Side-Chain Swaps in a Minibinder for a C40 Family Peptidase

The target was a C40 family peptidase from Hyphomicrobiales.

Target sequence: MTHWSGAYVGLPWRAGGRDAQGCDCWGLVRLIYQDVAKIALDPLNGLYVTAEEREDIAAIVAGEMAHGPWFPIEPGAECELDVLLFRCLGLQSHVGVVAGRGLMLHATAGQTSCIERYQDGRWRPRLSGIFRHRDAR

Starting binder sequence: PKYEKEYKKLPSEAASQITLWADGEVKDLDKLVKLLREYLRVSALFYEEIKDIDLQNARGALQFSRPVREIIADVLQ

A model of the two together, with the target as the first chain:
């Protein structure tokens, strides 16, 4: 028995990247949604100068919640494929995808994609929102 | 490189089984711990093998090791 999350660890980082040969934090979310959920997310390529501009990701998720396909989920009620939004350097600018209970897949600059715990350790205090796509389940 | 073949599938397999464990779908916890310890052993050997050739890939090989050690501790408690 295998879980789809195994296919998405160890992927190389590329600023603005949107595929398995290189992705940034939103690029990884988009790749998983395309492959696993069969949902095409907005690539956002024209909305920020570099993948490191985290305010653009926060603004995009908030804007899509208001006018797009996302709605908020209370902490503890999240499930597989829900999107996690984190503060980095004071900005709500990093994202990950729930892979299993208490586990996320995410990609950070200078690192390959990995599974990490988000309910404790360094990511717990940074969690600022959880969102579910209306077409997921 | 001697450990490249062994390393290629271990991160994916470890991540898959950790996720299944978190969702309550792993029945054999001893087998899970053995897999995760094998991942830690092989990833460290692969790092030592390639760090002088491709440091970026070598660092990537160890990136998952901390989460894996934390999960082993949770499984064994």
């Amino acid at each position: 028995m295998t879980h789809w999350s195994g296919a998405y660890v160890g992927l190389p980082w590329r600023a603005g990247g949107r595929d398995a040969q290189g992705c940034d934090c939103w690029g990884l979310v988009r790749l998983i949604y395309q492959d696993v959920a069969k949902i095409a997310l907005d690539p956002l390529n024209g909305l920020y100068v570099t993948a490191e501009e985290r305010e653009d990701i926060a603004a995009i998720v908030a804007g899509e919640m208001a006018h797009g396909p996302w709605f908020p989920i209370e902490p503890g009620a999240e499930c597989e494929l829900d999107v996690l939004l984190f503060r980095c350097l004071g900005l709500q600018s990093h994202v990950g995808v729930v892979a299993g209970r208490g586990l996320m897949l995410h990609a950070t600059a200078g690192q390959t994609s990995c599974i990490e715990r988000y309910q404790d350790g360094r990511w717990r205090p940074r969690l600022s929102g959880i969102f579910r796509h209306r077409d997921a389940r | 490189p001697k450990y490249e073949k062994e390393y290629k599938k271990l991160p994916s397999e470890a991540a898959s089984q950790i996720t299944l464990w978190a969702d309550g779908e792993v029945k054999d916890l001893d087998k899970l711990v053995k897999l995760l310890r094998e991942y830690l052993r092989v990833s460290a050997l692969f790092y030592e093998e390639i760090k002088d050739i491709d440091l970026q890939n070598a660092r990537g090989a160890l990136q998952f090791s901390r989460p894996v050690r934390e999960i082993i501790a949770d499984v064994l408690q």

All structures and binding effects here were computed, not measured, and may be mistaken.

The first round tested L20G, and computed binding fell sharply relative to the starting design, which served as the reference. In the binder's first helix, L20 had rested against the target's M1, T2 and H3. The variant could not be placed reliably on the target. Glycine probably both removed this packing and loosened the helix.

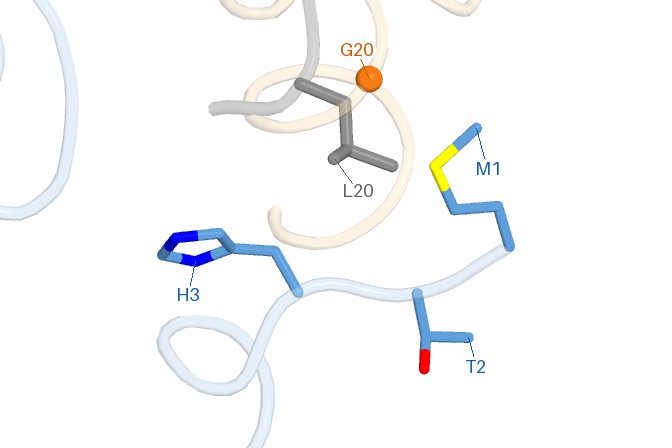
L20G, overlaid on the earlier pose beside target M1, T2 and H3, with the old side chain gray, the new one orange and target residues blue. Only one of the repeated predictions is pictured each time, with dashes for its possible hydrogen bonds; only those that persist from model to model count as bonds in the text.

E70S, in the binder's third helix, left predicted binding about the same. E70 had only grazed target R117, whereas serine formed a hydrogen bond with it, and binder Q63 gained another to target Q111. These bonds brought no evident advantage, and the reference stood.

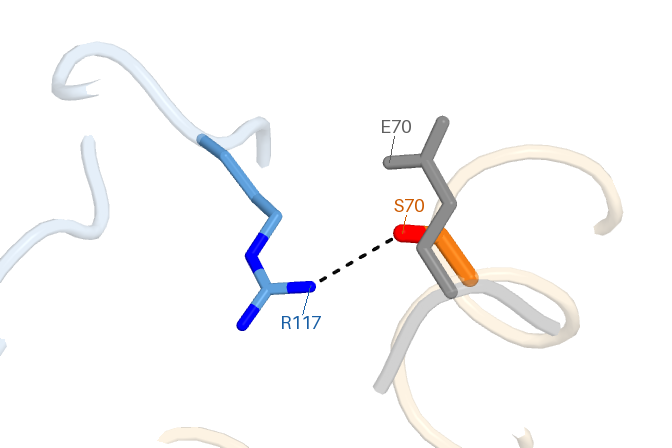
E70S beside target R117.

Q63H, also in the third helix, was predicted to boost binding. Glutamine had packed against target Q111 and T112, hydrogen-bonding to the latter's backbone and side chain. Histidine instead bonded to Q111 and lay against Q111 and C114, while binder F64 also reached C114. A flat, polar ring may suit this junction of loop and strand better than a flexible amide. The variant became the reference.

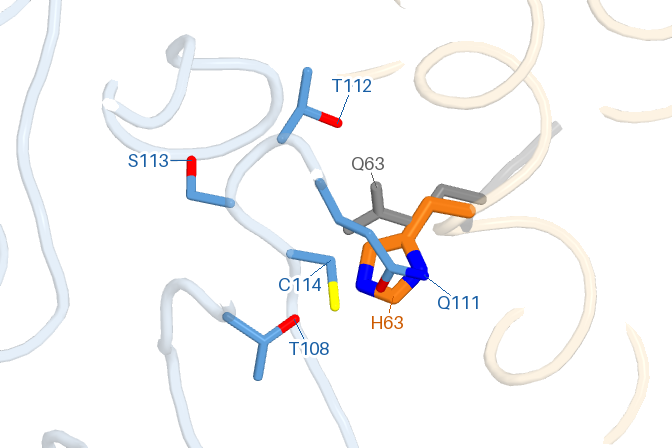
Q63H with target T108, Q111, T112, S113 and C114.

With Q17L, the design underperformed badly in silico and was set aside. Q17, in the first helix, had made a hydrogen bond to the backbone of target M1. Leucine cannot supply that bond, which may explain why no dependable binding arrangement emerged.

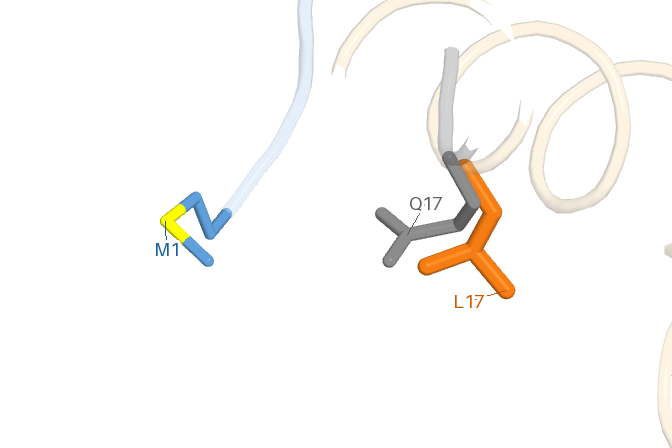
Q17L, overlaid on the earlier pose beside target M1.

The next swap, A15V, was predicted to diminish binding severely. The methyl group of A15 had fitted between the first helix and target V9 and I115. The variant's position was uncertain, but a branched side chain plausibly crowded this snug spot, and valine is also less comfortable in a helix. Alanine stayed.

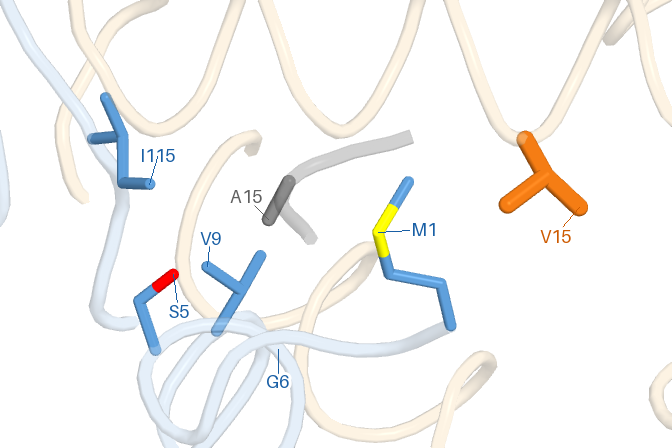
A15V, overlaid on the earlier pose among target M1, S5, G6, V9 and I115.

Computed binding went up with P67F. Proline, in the third helix, had touched target E116, while phenylalanine spread across L103, I115 and E116 on the target's strands. Covering this largely nonpolar patch probably helped, as may removing a proline from a helix.

Contacts shifted elsewhere too. Binder Q56 gained a hydrogen bond to the backbone of target W13 and packed against W13 and Q111. Binder A15 and A22 lost touch with target I115 and R101, respectively, and binder D23 no longer lay near the similarly charged target E80. The reference now carried Q63H+P67F.

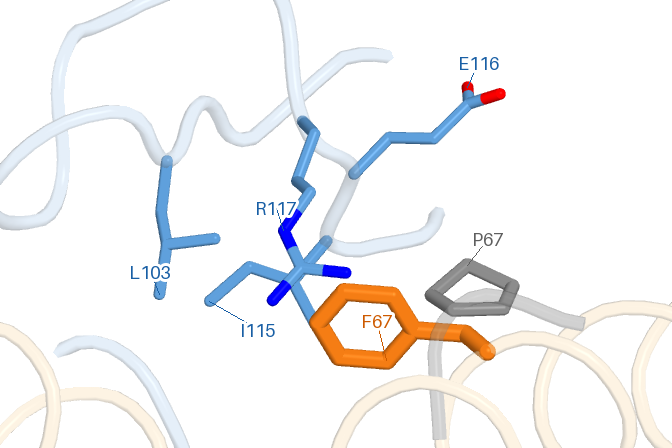
P67F with target L103, I115, E116 and R117.

R59H made no appreciable difference in silico and was not kept. From the third helix, arginine had leaned on target G110 and hydrogen-bonded to its backbone. Histidine preserved the bond and packed against Q111 instead, apparently an even exchange.

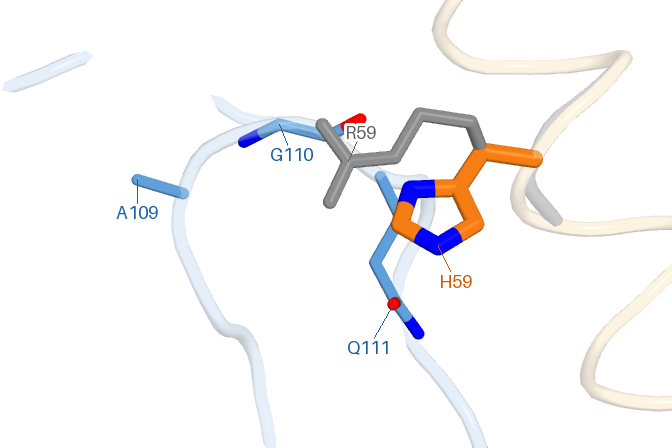
R59H beside target A109, G110 and Q111.

The round testing I18Y produced a steep drop in computed binding, with no trustworthy placement of the binder. I18, in the first helix, had only brushed target L103, so lost contact explains little. The larger, more polar tyrosine may have crowded the interface or disturbed the binder's own packing. Isoleucine was retained.

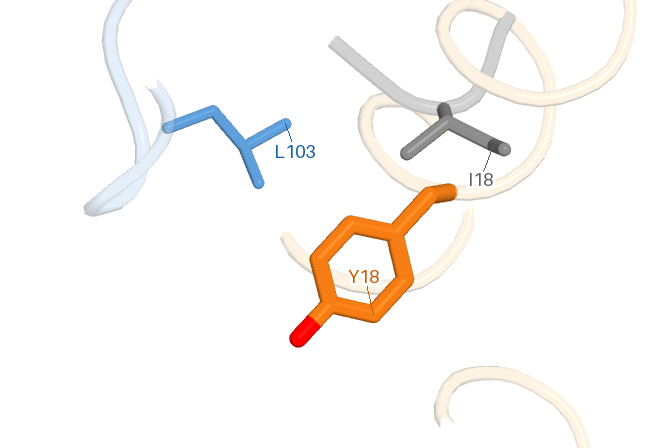
I18Y near target L103.

S16T underperformed the reference in silico. Serine, in the first helix, had hydrogen-bonded to the backbone of target H3. Threonine packed against T2 and H3 but, despite its hydroxyl, did not make that bond. Binder Q17 lost its bond to target M1, binder L20 and F64 lost contact with target T2 and I115, respectively, and binder D23 again approached target E80. An extra methyl group seemed enough to unsettle the fit.

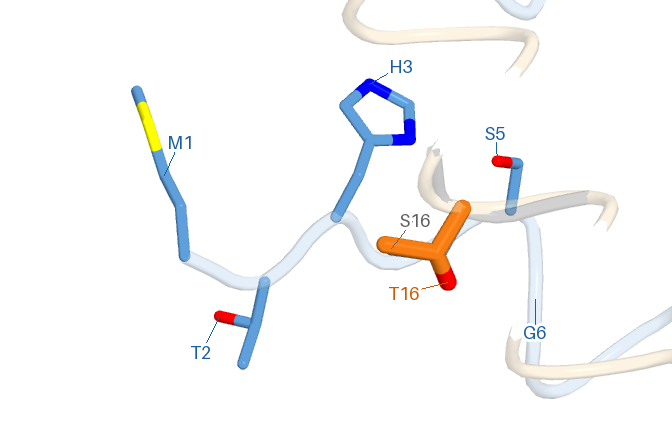
S16T with target M1, T2, H3, S5 and G6.

At the same position, S16R was predicted to diminish binding greatly. Arginine also traded the backbone bond for packing against target T2 and H3. Binder Q17 again lost its bond, and binder L20 came away from both M1 and T2. Together, the two swaps suggested that added bulk here displaces the target's N-terminal segment from the helix. Serine remained.

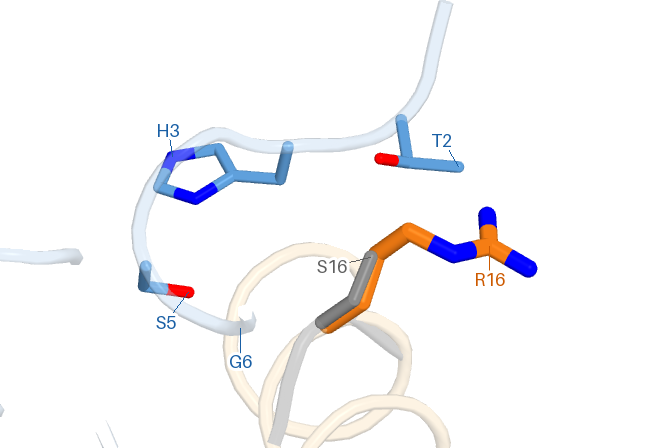
S16R with target T2, H3, S5 and G6.

Computed binding went far down with I71D, and the complex could not be modelled with confidence. I71, in the third helix, had made only marginal contact with target R117. Although aspartate could in principle pair with arginine, burying a charge or losing nonpolar packing within the binder may have mattered more. The reference was unchanged.

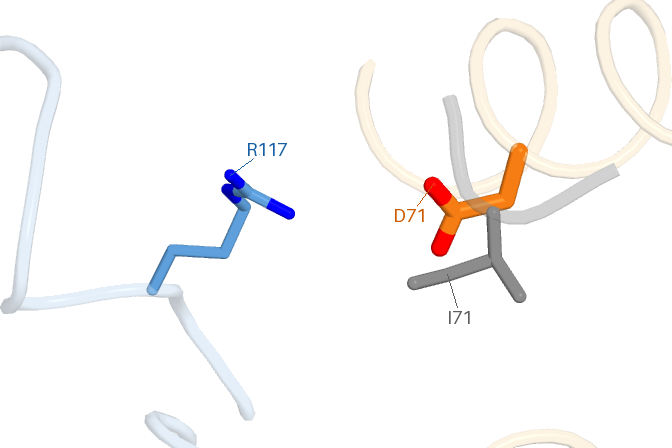
I71D near target R117.

E25I, in a binder loop, also fared much worse in silico and was discarded. Glutamate had scarcely reached target M1, and the variant had no well-defined position on the target. The contacts did not explain so large an effect.

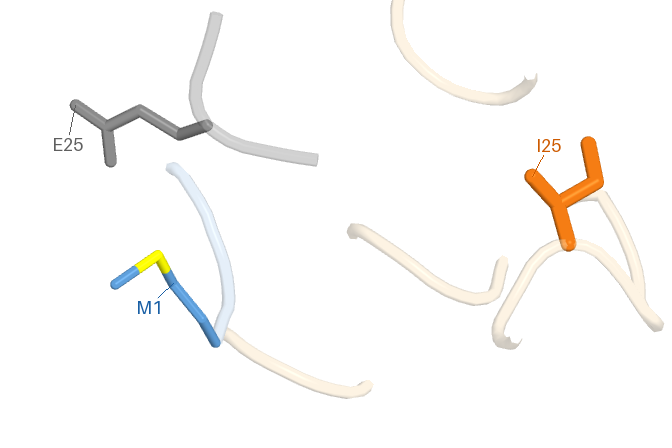
E25I, overlaid on the earlier pose near target M1.

The F64I swap was predicted to diminish binding. The phenylalanine ring had extended from the third helix to target I115, whereas isoleucine merely skimmed V9. Binder R59 also stopped packing against target G110. Nonpolar character alone seemed insufficient without the ring's reach, and phenylalanine stayed.

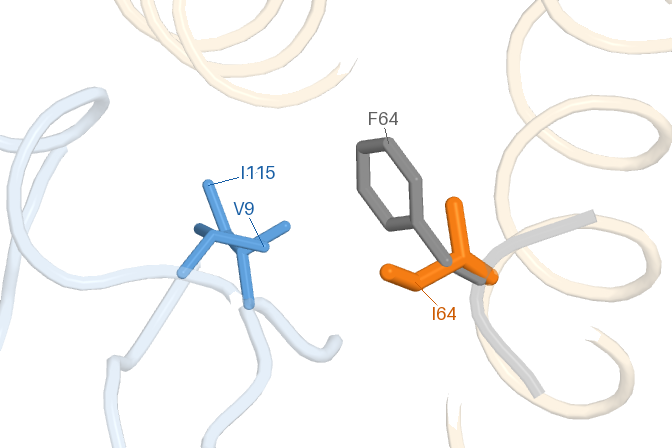
F64I with target V9 and I115.

With R59Y, computed binding held roughly level. Tyrosine gave up arginine's hydrogen bond and packing at target G110, making only faint contact with G110 and Q111. That bond therefore appeared dispensable, but the swap offered no gain and was not adopted.

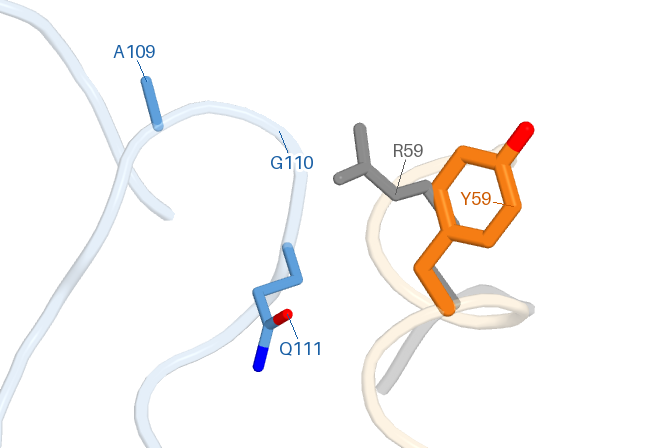
R59Y beside target A109, G110 and Q111.

R59E likewise performed on a par with the reference in silico. Glutamate lost the contacts with target G110 and rested against Q111. Tolerance of a charge reversal, as well as of both rings, suggested that this position contributed little specificity. Arginine was left in place.

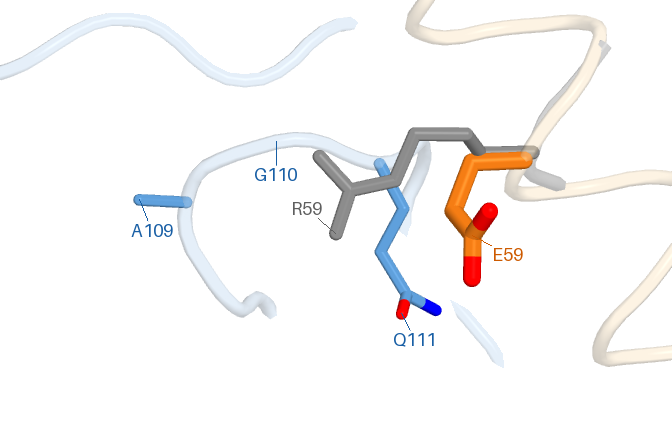
R59E beside target A109, G110 and Q111.

G60S left predicted binding essentially unchanged. Glycine, in the third helix, had hardly met target Q111 and T112, while serine hydrogen-bonded to the backbone and side chain of T112. Binder Q56 and R59 gained packing against target T112 and Q111, respectively, but Q56 left target W13 and binder H63 left target E116. The gains and losses may have cancelled, and the swap was not carried forward.

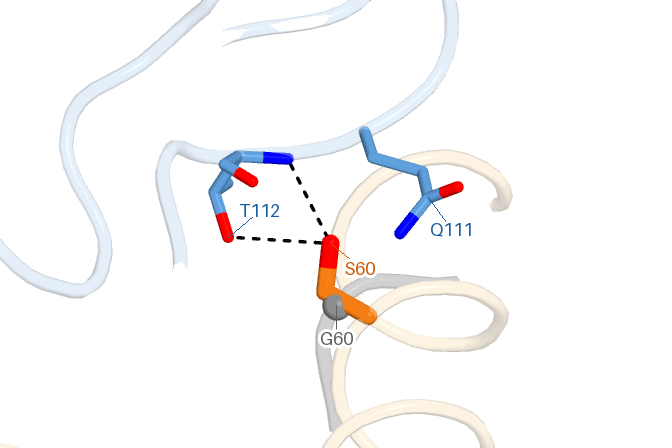
G60S beside target Q111 and T112.

The best design was therefore Q63H+P67F, which far outperformed the starting binder in silico and had a confidently predicted interface.

Final binder sequence: PKYEKEYKKLPSEAASQITLWADGEVKDLDKLVKLLREYLRVSALFYEEIKDIDLQNARGALHFSRFVREIIADVLQ

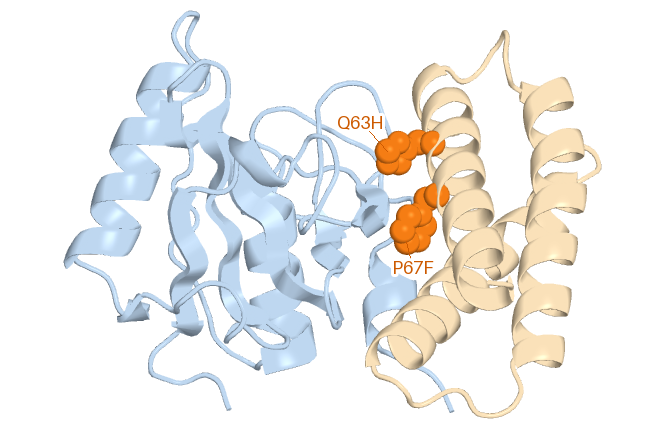
The final complex, with the target pale blue, the binder pale orange and the side chains changed by Q63H+P67F as orange spheres.

Against this target, the predictions favor a first helix fitted closely to the N-terminal segment. That means a small alanine at binder position 15 against target V9, serine at 16 and glutamine at 17 to bond with the backbone of target H3 and M1, and leucine at 20 to cover M1 through H3. Binder S12, T19, A22 and D23 added modelled contacts but were not varied.

On the third helix, the predictions favor rings: histidine at 63, finally lying against target C114 and E116, phenylalanine at 64 against I115, and phenylalanine at 67 across L103, I115 and E116. Binder E70 and D74 formed salt bridges with target R117 in the final model, although serine at 70 had been tolerated earlier. Position 59 accepted varied chemistry, and extra hydrogen bonds from serine at 60 or 70 gave no predicted benefit.

The changes to avoid, on these predictions, are added bulk at 15 or 16, loss of the polar group at 17, and smaller side chains at 20 or 64. Light contact with the target did not make a position safe to alter, since I18Y, E25I and I71D all carried large computed penalties.